# Fitting a minibinder to an Enterococcus Spx/MgsR protein

A few helices, a short stretch of beta strand and the loops around them form the surface this binder is meant to cover, a mix of oily patches and charged side chains. The target is an Spx/MgsR family RNA polymerase-binding regulatory protein from Enterococcus faecium.

Target sequence: MMIKLYTGSGCSSSRRAKRWLIVHDIPFIEQNLIRQPLTKNEFIHLLKLTNNGVTEMLSTHSISYKNLVHRIDELSLSELYIEIRTSPSLLKKPIIYDQSAKQSSP

Starting binder, 74 residues: NNYSGPRVLVFLKDSAKYLKSKKDAKLLILLSKFLQTMVPDSYPKDDPEGQKEIKKHNKERDALIAKAEKIVAN

The two are predicted to dock like this:
Amino acid sequence: MMIKLYTGSGCSSSRRAKRWLIVHDIPFIEQNLIRQPLTKNEFIHLLKLTNNGVTEMLSTHSISYKNLVHRIDELSLSELYIEIRTSPSLLKKPIIYDQSAKQSSP
Amino acid sequence: NNYSGPRVLVFLKDSAKYLKSKKDAKLLILLSKFLQTMVPDSYPKDDPEGQKEIKKHNKERDALIAKAEKIVAN
């Protein structure tokens, strides 16, 4: 099990999750989304893990989401990725993902 | 499905599928139980749609834990 922890600066839930992983000696790789935004490939991989599509990944309480919601259905996937890249507050944080599970296995 | 709330997103659904060791299975159980404490407070108690989502995620988390517990037992 290899945990990827996507965090945000100033996010208390991100700090709680990180602290818990450290205390329990769970190996993980941290990626702060402010300093290192998702690549398009990372975004697509995470999107494929959702059950209900990209809105499952979005922070519906954020001001960035409230400014986007009225036109989100008109955006292509690439346009939505650019919105997320421009406004990282759109993404839920933390995102906890087991990287070992993304390997395809026959 | 995955663990979700307004501010937290967890993708652990497939983790039990690839677990090979009892150590990793025990860690998945502990992590899943910890994350349970973070998700339910994401919805108001007077939000019936949110309470349905919490129940759904709890059921999915319990299924992941059950799979990991089988690995620990073997």

All structures and binding effects here are computed predictions, not measurements. Each candidate makes replacements in the parent, the best binder so far. The starting design has no dependable predicted position on the target.

## 1. P6→F, R7→Q, F11→M and L12→I

Problem: Do these replacements make the binder less effective?

Solution: Yes, predicted binding is weaker. They lie in the binder's strand and flanking loops, but neither version docks convincingly, so contacts cannot explain the decline.

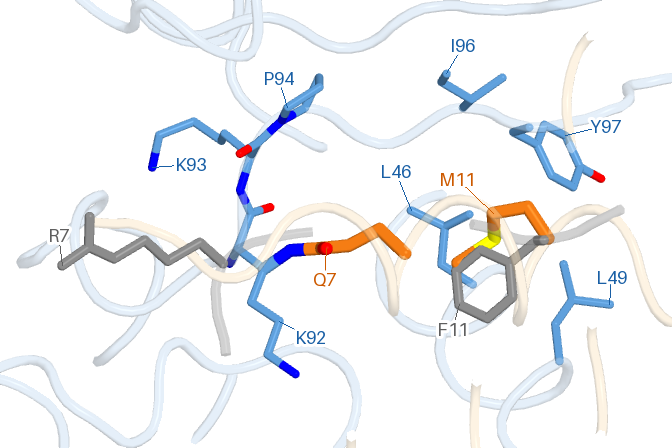
F11→M and R7→Q near target L46, L49, K93 and I96, with old side chains gray, new ones orange and target residues blue. Here and below, any dashes link polar atoms that lie close in one sampled model; the description keeps to bonds found in a majority of the models.

## 2. L28→E

Problem: With L28→E, would the binder hold on more firmly?

Solution: No, less firmly in the model. The binder's first helix gains a negative charge, but with the placement still uncertain, the cause is unclear.

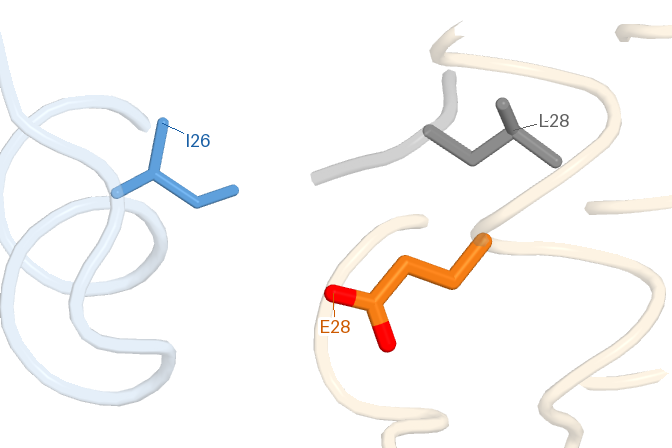
L28→E near target I26, with the old binder laid onto the new pose.

## 3. R7→N

Problem: Would you expect R7→N to loosen the hold?

Solution: No, the predicted hold is about the same. This binder loop residue now forms a backbone hydrogen bond with target K93, a link that requires no particular side chain. The parent stays.

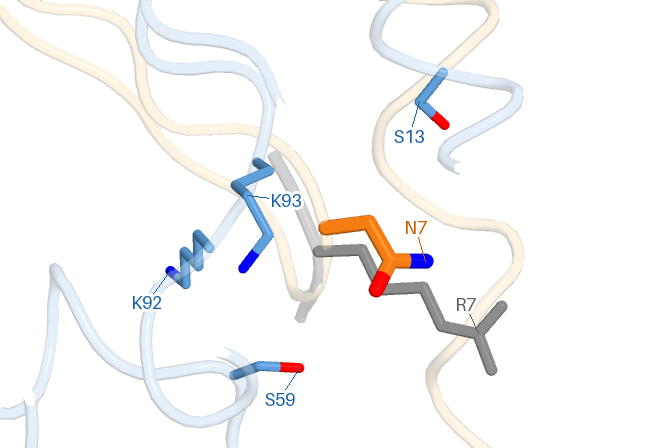
R7→N near target S59, K92 and K93.

## 4. D24→F

Problem: Is D24→F likely to make the binder stickier?

Solution: No, it is predicted to be less sticky. An aromatic ring replaces an acid in the first helix, and no reliable interface emerges to explain the loss.

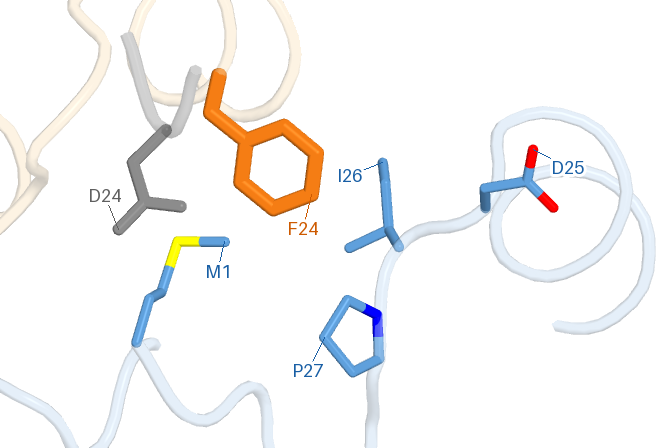
D24→F near target M1, D25 and I26.

## 5. F34→W

Problem: Does F34→W make the binder less effective?

Solution: Yes, the model predicts poorer binding. The larger ring on the first helix leaves docking unresolved, so its fit cannot be judged.

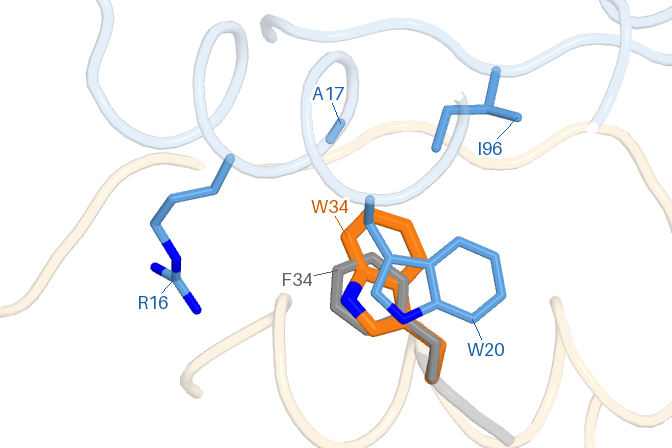
F34→W near target R16, A17 and W20.

## 6. L27→S

Problem: Had L27→S been chosen, would the grip be firmer?

Solution: Yes, far firmer by prediction, and this candidate becomes the parent. The binder now settles into a defined position, its strand paired with the target's and its first helix lying across target W20. From that helix, binder S27 rests against target I26. Leucine may have been too bulky to let the helix seat.

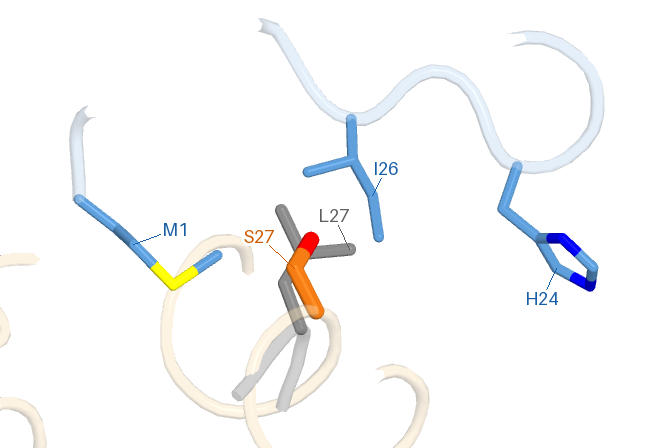
L27→S near target M1, H24 and I26.

## 7. F11→L, L12→M, F34→L and L35→E

Problem: Would you expect this set to loosen the hold?

Solution: Yes, the predicted hold loosens greatly. The binder shifts, and its strand residue 11 loses target I95, Y97 and a backbone bond to D98. Binder residue 12 also leaves target D98, residue 34 leaves target R16, and residue 35 no longer brushes target I96. Frayed strand pairing may contribute, but no single replacement can be blamed.

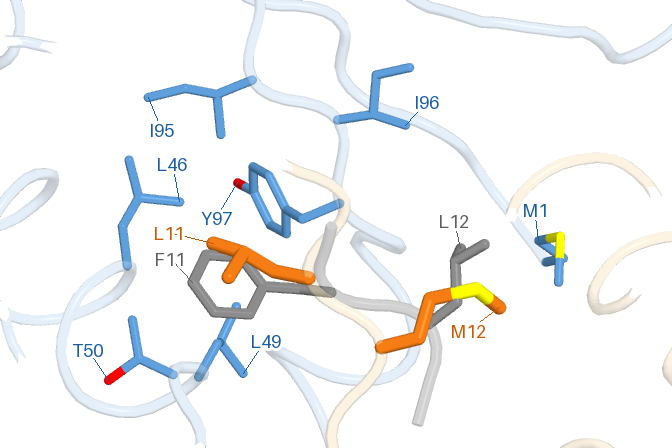
F11→L and L12→M near target L46, L49, I95 and Y97.

## 8. E53→K

Problem: Is E53→K likely to make the binder stickier?

Solution: No, the prediction is much less sticky. Neither side chain, on the binder's second helix, steadily touches the target. Elsewhere, binder L30 and L31 lose their packing against target W20. The charge reversal may disturb the binder's own structure, but the contacts do not establish how.

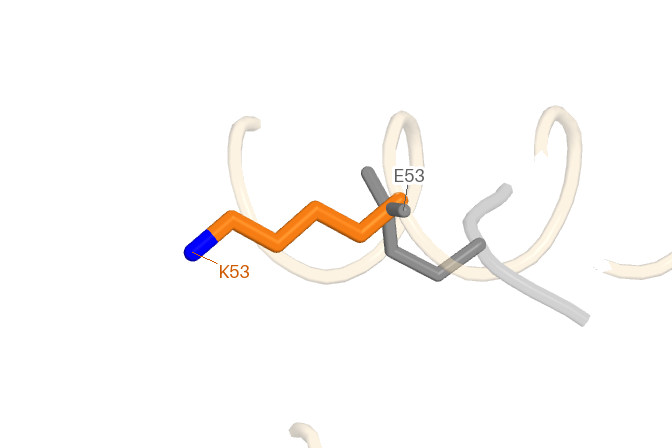
E53→K, with no target residue close enough to draw.

## 9. K13→R

Problem: Does K13→R make the binder less effective?

Solution: Yes, computed binding weakens. In the loop after the binder's strand, arginine keeps a backbone bond to target Q103, adds hydrogen bonds to target N51 and S104, and meets target P106. However, binder D41 loses its salt bridge to target R16, which may outweigh the local gains.

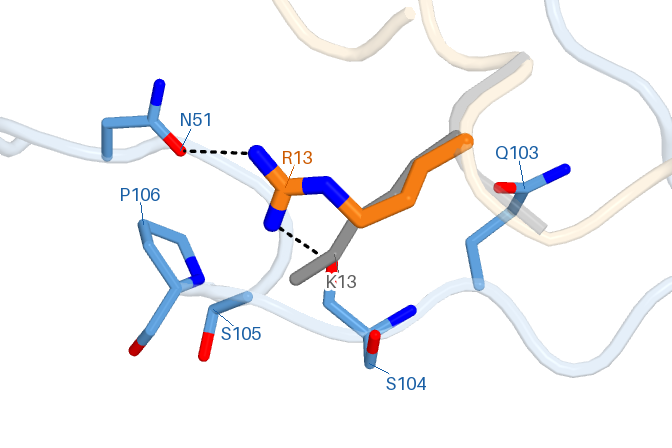
K13→R near target N51, Q103, S104 and P106.

## 10. N2→E, S4→L, D14→Q and F34→Y

Problem: With these replacements, would the binder hold on more firmly?

Solution: No, far less firmly in the model, and the defined docking disappears. In the parent, binder N2 and S4 have no lasting contacts, D14 hydrogen-bonds to target Q103 and S104, and F34 lies against target R16, A17 and W20. Disturbing either of those last positions is a plausible cause, though neither is isolated.

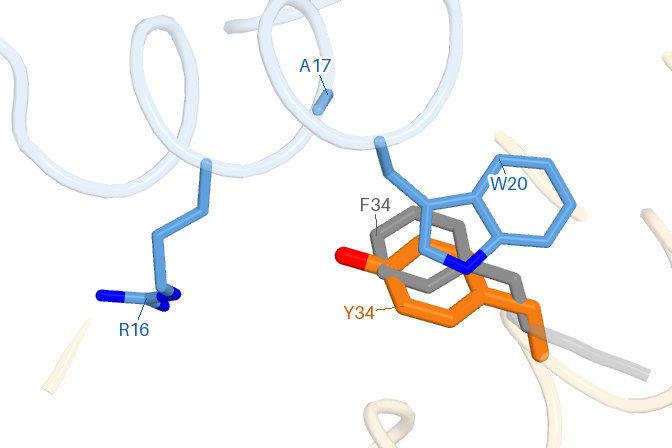
F34→Y near target R16, A17 and W20.

## 11. L35→K

Problem: Would you expect L35→K to loosen the hold?

Solution: Yes, the predicted hold is much looser, with no dependable docking left. Binder L35, on the first helix, only grazes target I96, but it may help seal an oily region that tolerates charge poorly. That would also fit candidate 7, which includes glutamate here.

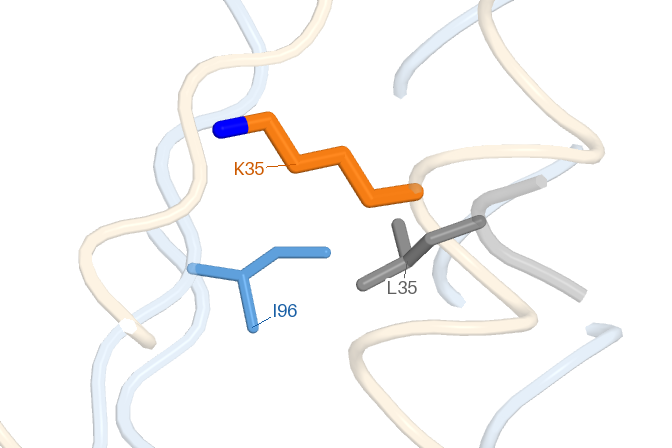
L35→K near target I96.

## 12. R7→G, F11→L, L30→K and P40→K

Problem: Is this combination likely to make the binder stickier?

Solution: Yes, it is predicted to be stickier and becomes the parent. Binder G7 gives up target H61 but keeps the backbone bond to target K93. Binder L11 loses target I95 while retaining target L46, L49, T50, Y97 and its strand pairing. Binder K30 lies against target W20, as leucine did, and residue 40 stays out of contact.

Elsewhere, binder P6 gains a backbone bond to target S59, binder L9 reaches target E56, and binder L35 packs more fully against target I96. The credit belongs to the group. Since F11→L also appears in candidate 7, its effect alone remains unknown.

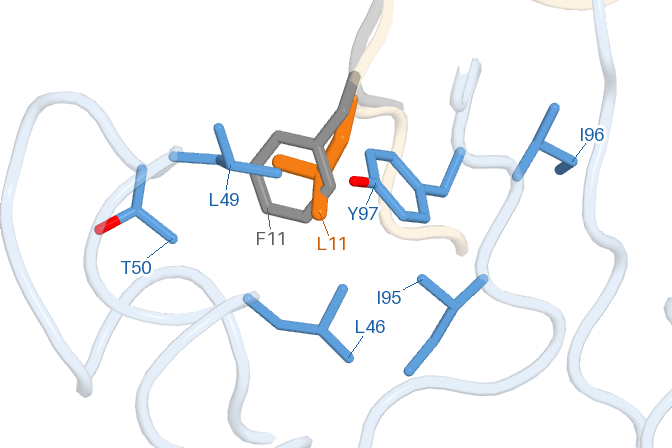
F11→L near target L46, L49, T50 and Y97.

## 13. K30→V

Problem: Does K30→V make the binder less effective?

Solution: Yes, much less effective by prediction. Valine keeps target W20 and adds H24 and I26, while binder Y18 loses target S100. The contacts explain little. Valine's branching near the backbone suits a helix less well than lysine or leucine, which may matter more.

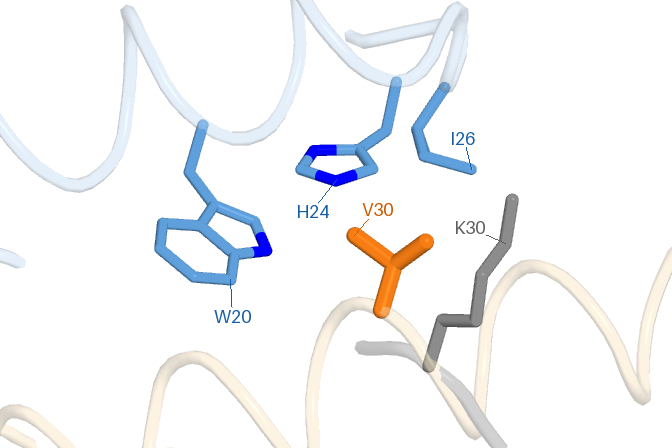
K30→V near target W20, H24 and I26.

## 14. L9→I, K13→I, S15→N and E60→Q

Problem: Had these replacements been chosen, would the grip be firmer?

Solution: No, the modelled grip is far weaker. Binder I9 keeps leucine's packing partners but loses the backbone bonds to target P94 and I96. Binder residues 13 and 60 lose hydrogen bonds to target N51, and residue 15 loses its bond to target D98. Both strand pairing and polar support suffer, though their shares cannot be separated.

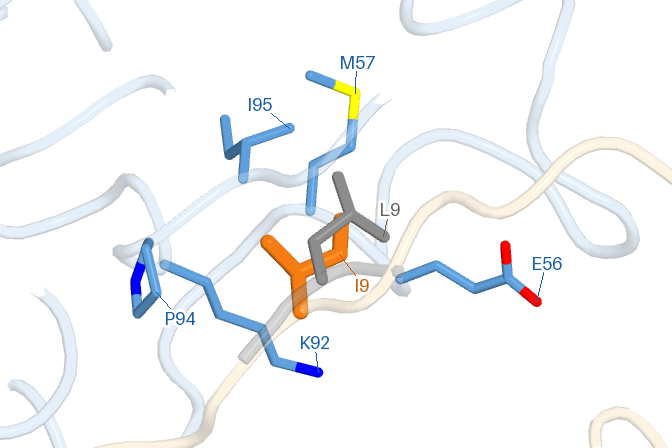
L9→I near target E56, M57, P94 and I95.

## 15. M38→I

Problem: Would you expect M38→I to loosen the hold?

Solution: Yes, the predicted hold loosens. From the first helix, methionine spans target S13, R16, A17 and P94. Isoleucine keeps only R16 and A17, suggesting that this spot needs a long, flexible side chain. Binder L11 also loses its backbone bond to target D98.

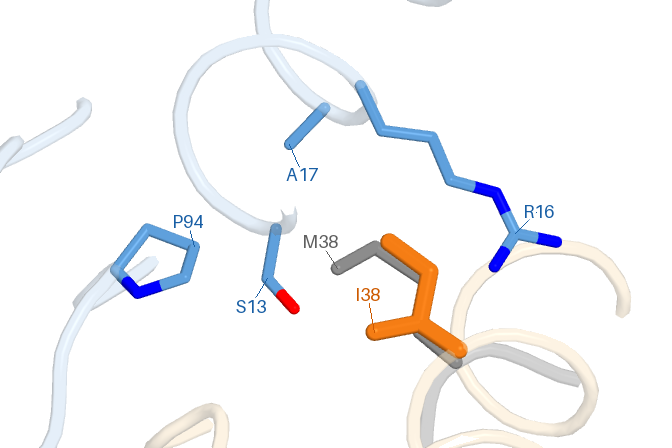
M38→I near target S13, R16, A17 and P94.

## 16. L19→V

Problem: Is L19→V likely to make the binder stickier?

Solution: No, predicted binding is essentially unchanged, and the parent stays. Neither side chain in this binder loop makes lasting contact with the target, which probably explains the tolerance.

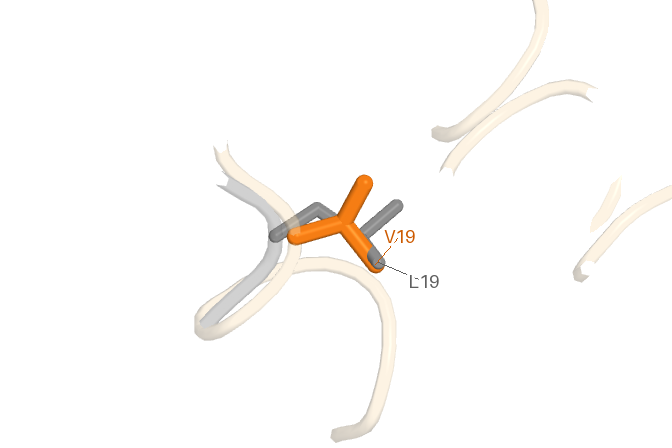
L19→V, with no target residue close enough to draw.

## 17. G7→S, L9→Y, K17→N and I65→E

Problem: Do these replacements make the binder less effective?

Solution: Yes, the model predicts weaker binding. Binder residues 7 and 9 keep their contacts, and Y9 adds a hydrogen bond to target E56. Binder residues 17 and 65 remain out of contact. Elsewhere, the binder loses P6's bond to target S59, L11's packing against target L46 and E60's bond to target N51. Tyrosine's bulk could be responsible, but so could its companion replacements.

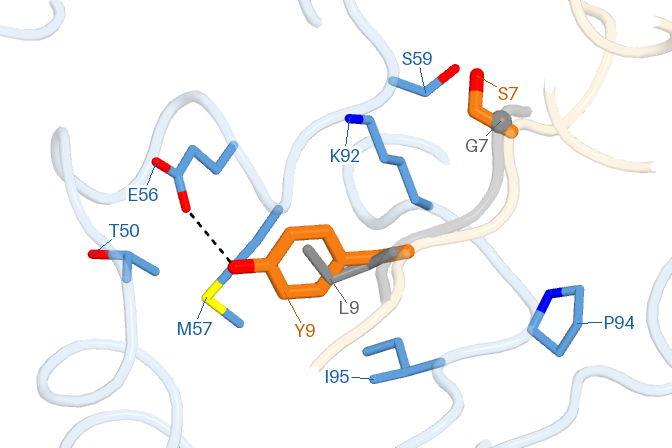
L9→Y and G7→S near target E56, M57, S59 and K92.

## What this target wants

The best design is candidate 12, carrying L27→S, R7→G, F11→L, L30→K and P40→K. Its modelled interface is well defined, and its predicted binding is far better than the start's.

Final binder: NNYSGPGVLVLLKDSAKYLKSKKDAKSLIKLSKFLQTMVKDSYPKDDPEGQKEIKKHNKERDALIAKAEKIVAN

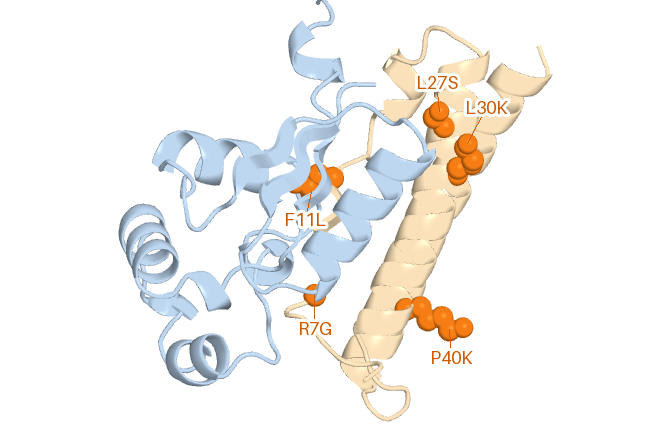
The whole final complex, with the target pale blue, the binder pale orange and side chains that differ from the start as orange spheres.

The predictions favor a binder strand paired with the target's backbone at P94, I96 and D98. Hydrophobic side chains anchor it, with binder L9 against target M57 and I95, and binder L11 against target L46, L49 and Y97.

Along the binder's first helix, they favor small S27 beside target I26, with K30, L31 and aromatic F34 around target W20. Binder L35 supplies an oily partner for target I96, and flexible M38 reaches target P94. Polar links complete the modelled interface: binder T37 and D41 to target R16, binder K13 and E60 to target N51, and binder S15 to target D98.

The predictions discourage leucine at binder position 27, valine at 30, charge at 35, isoleucine at 38 and lysine at 53. They also caution against chasing extra local contacts, which repeatedly come with weaker predicted binding and lost links elsewhere.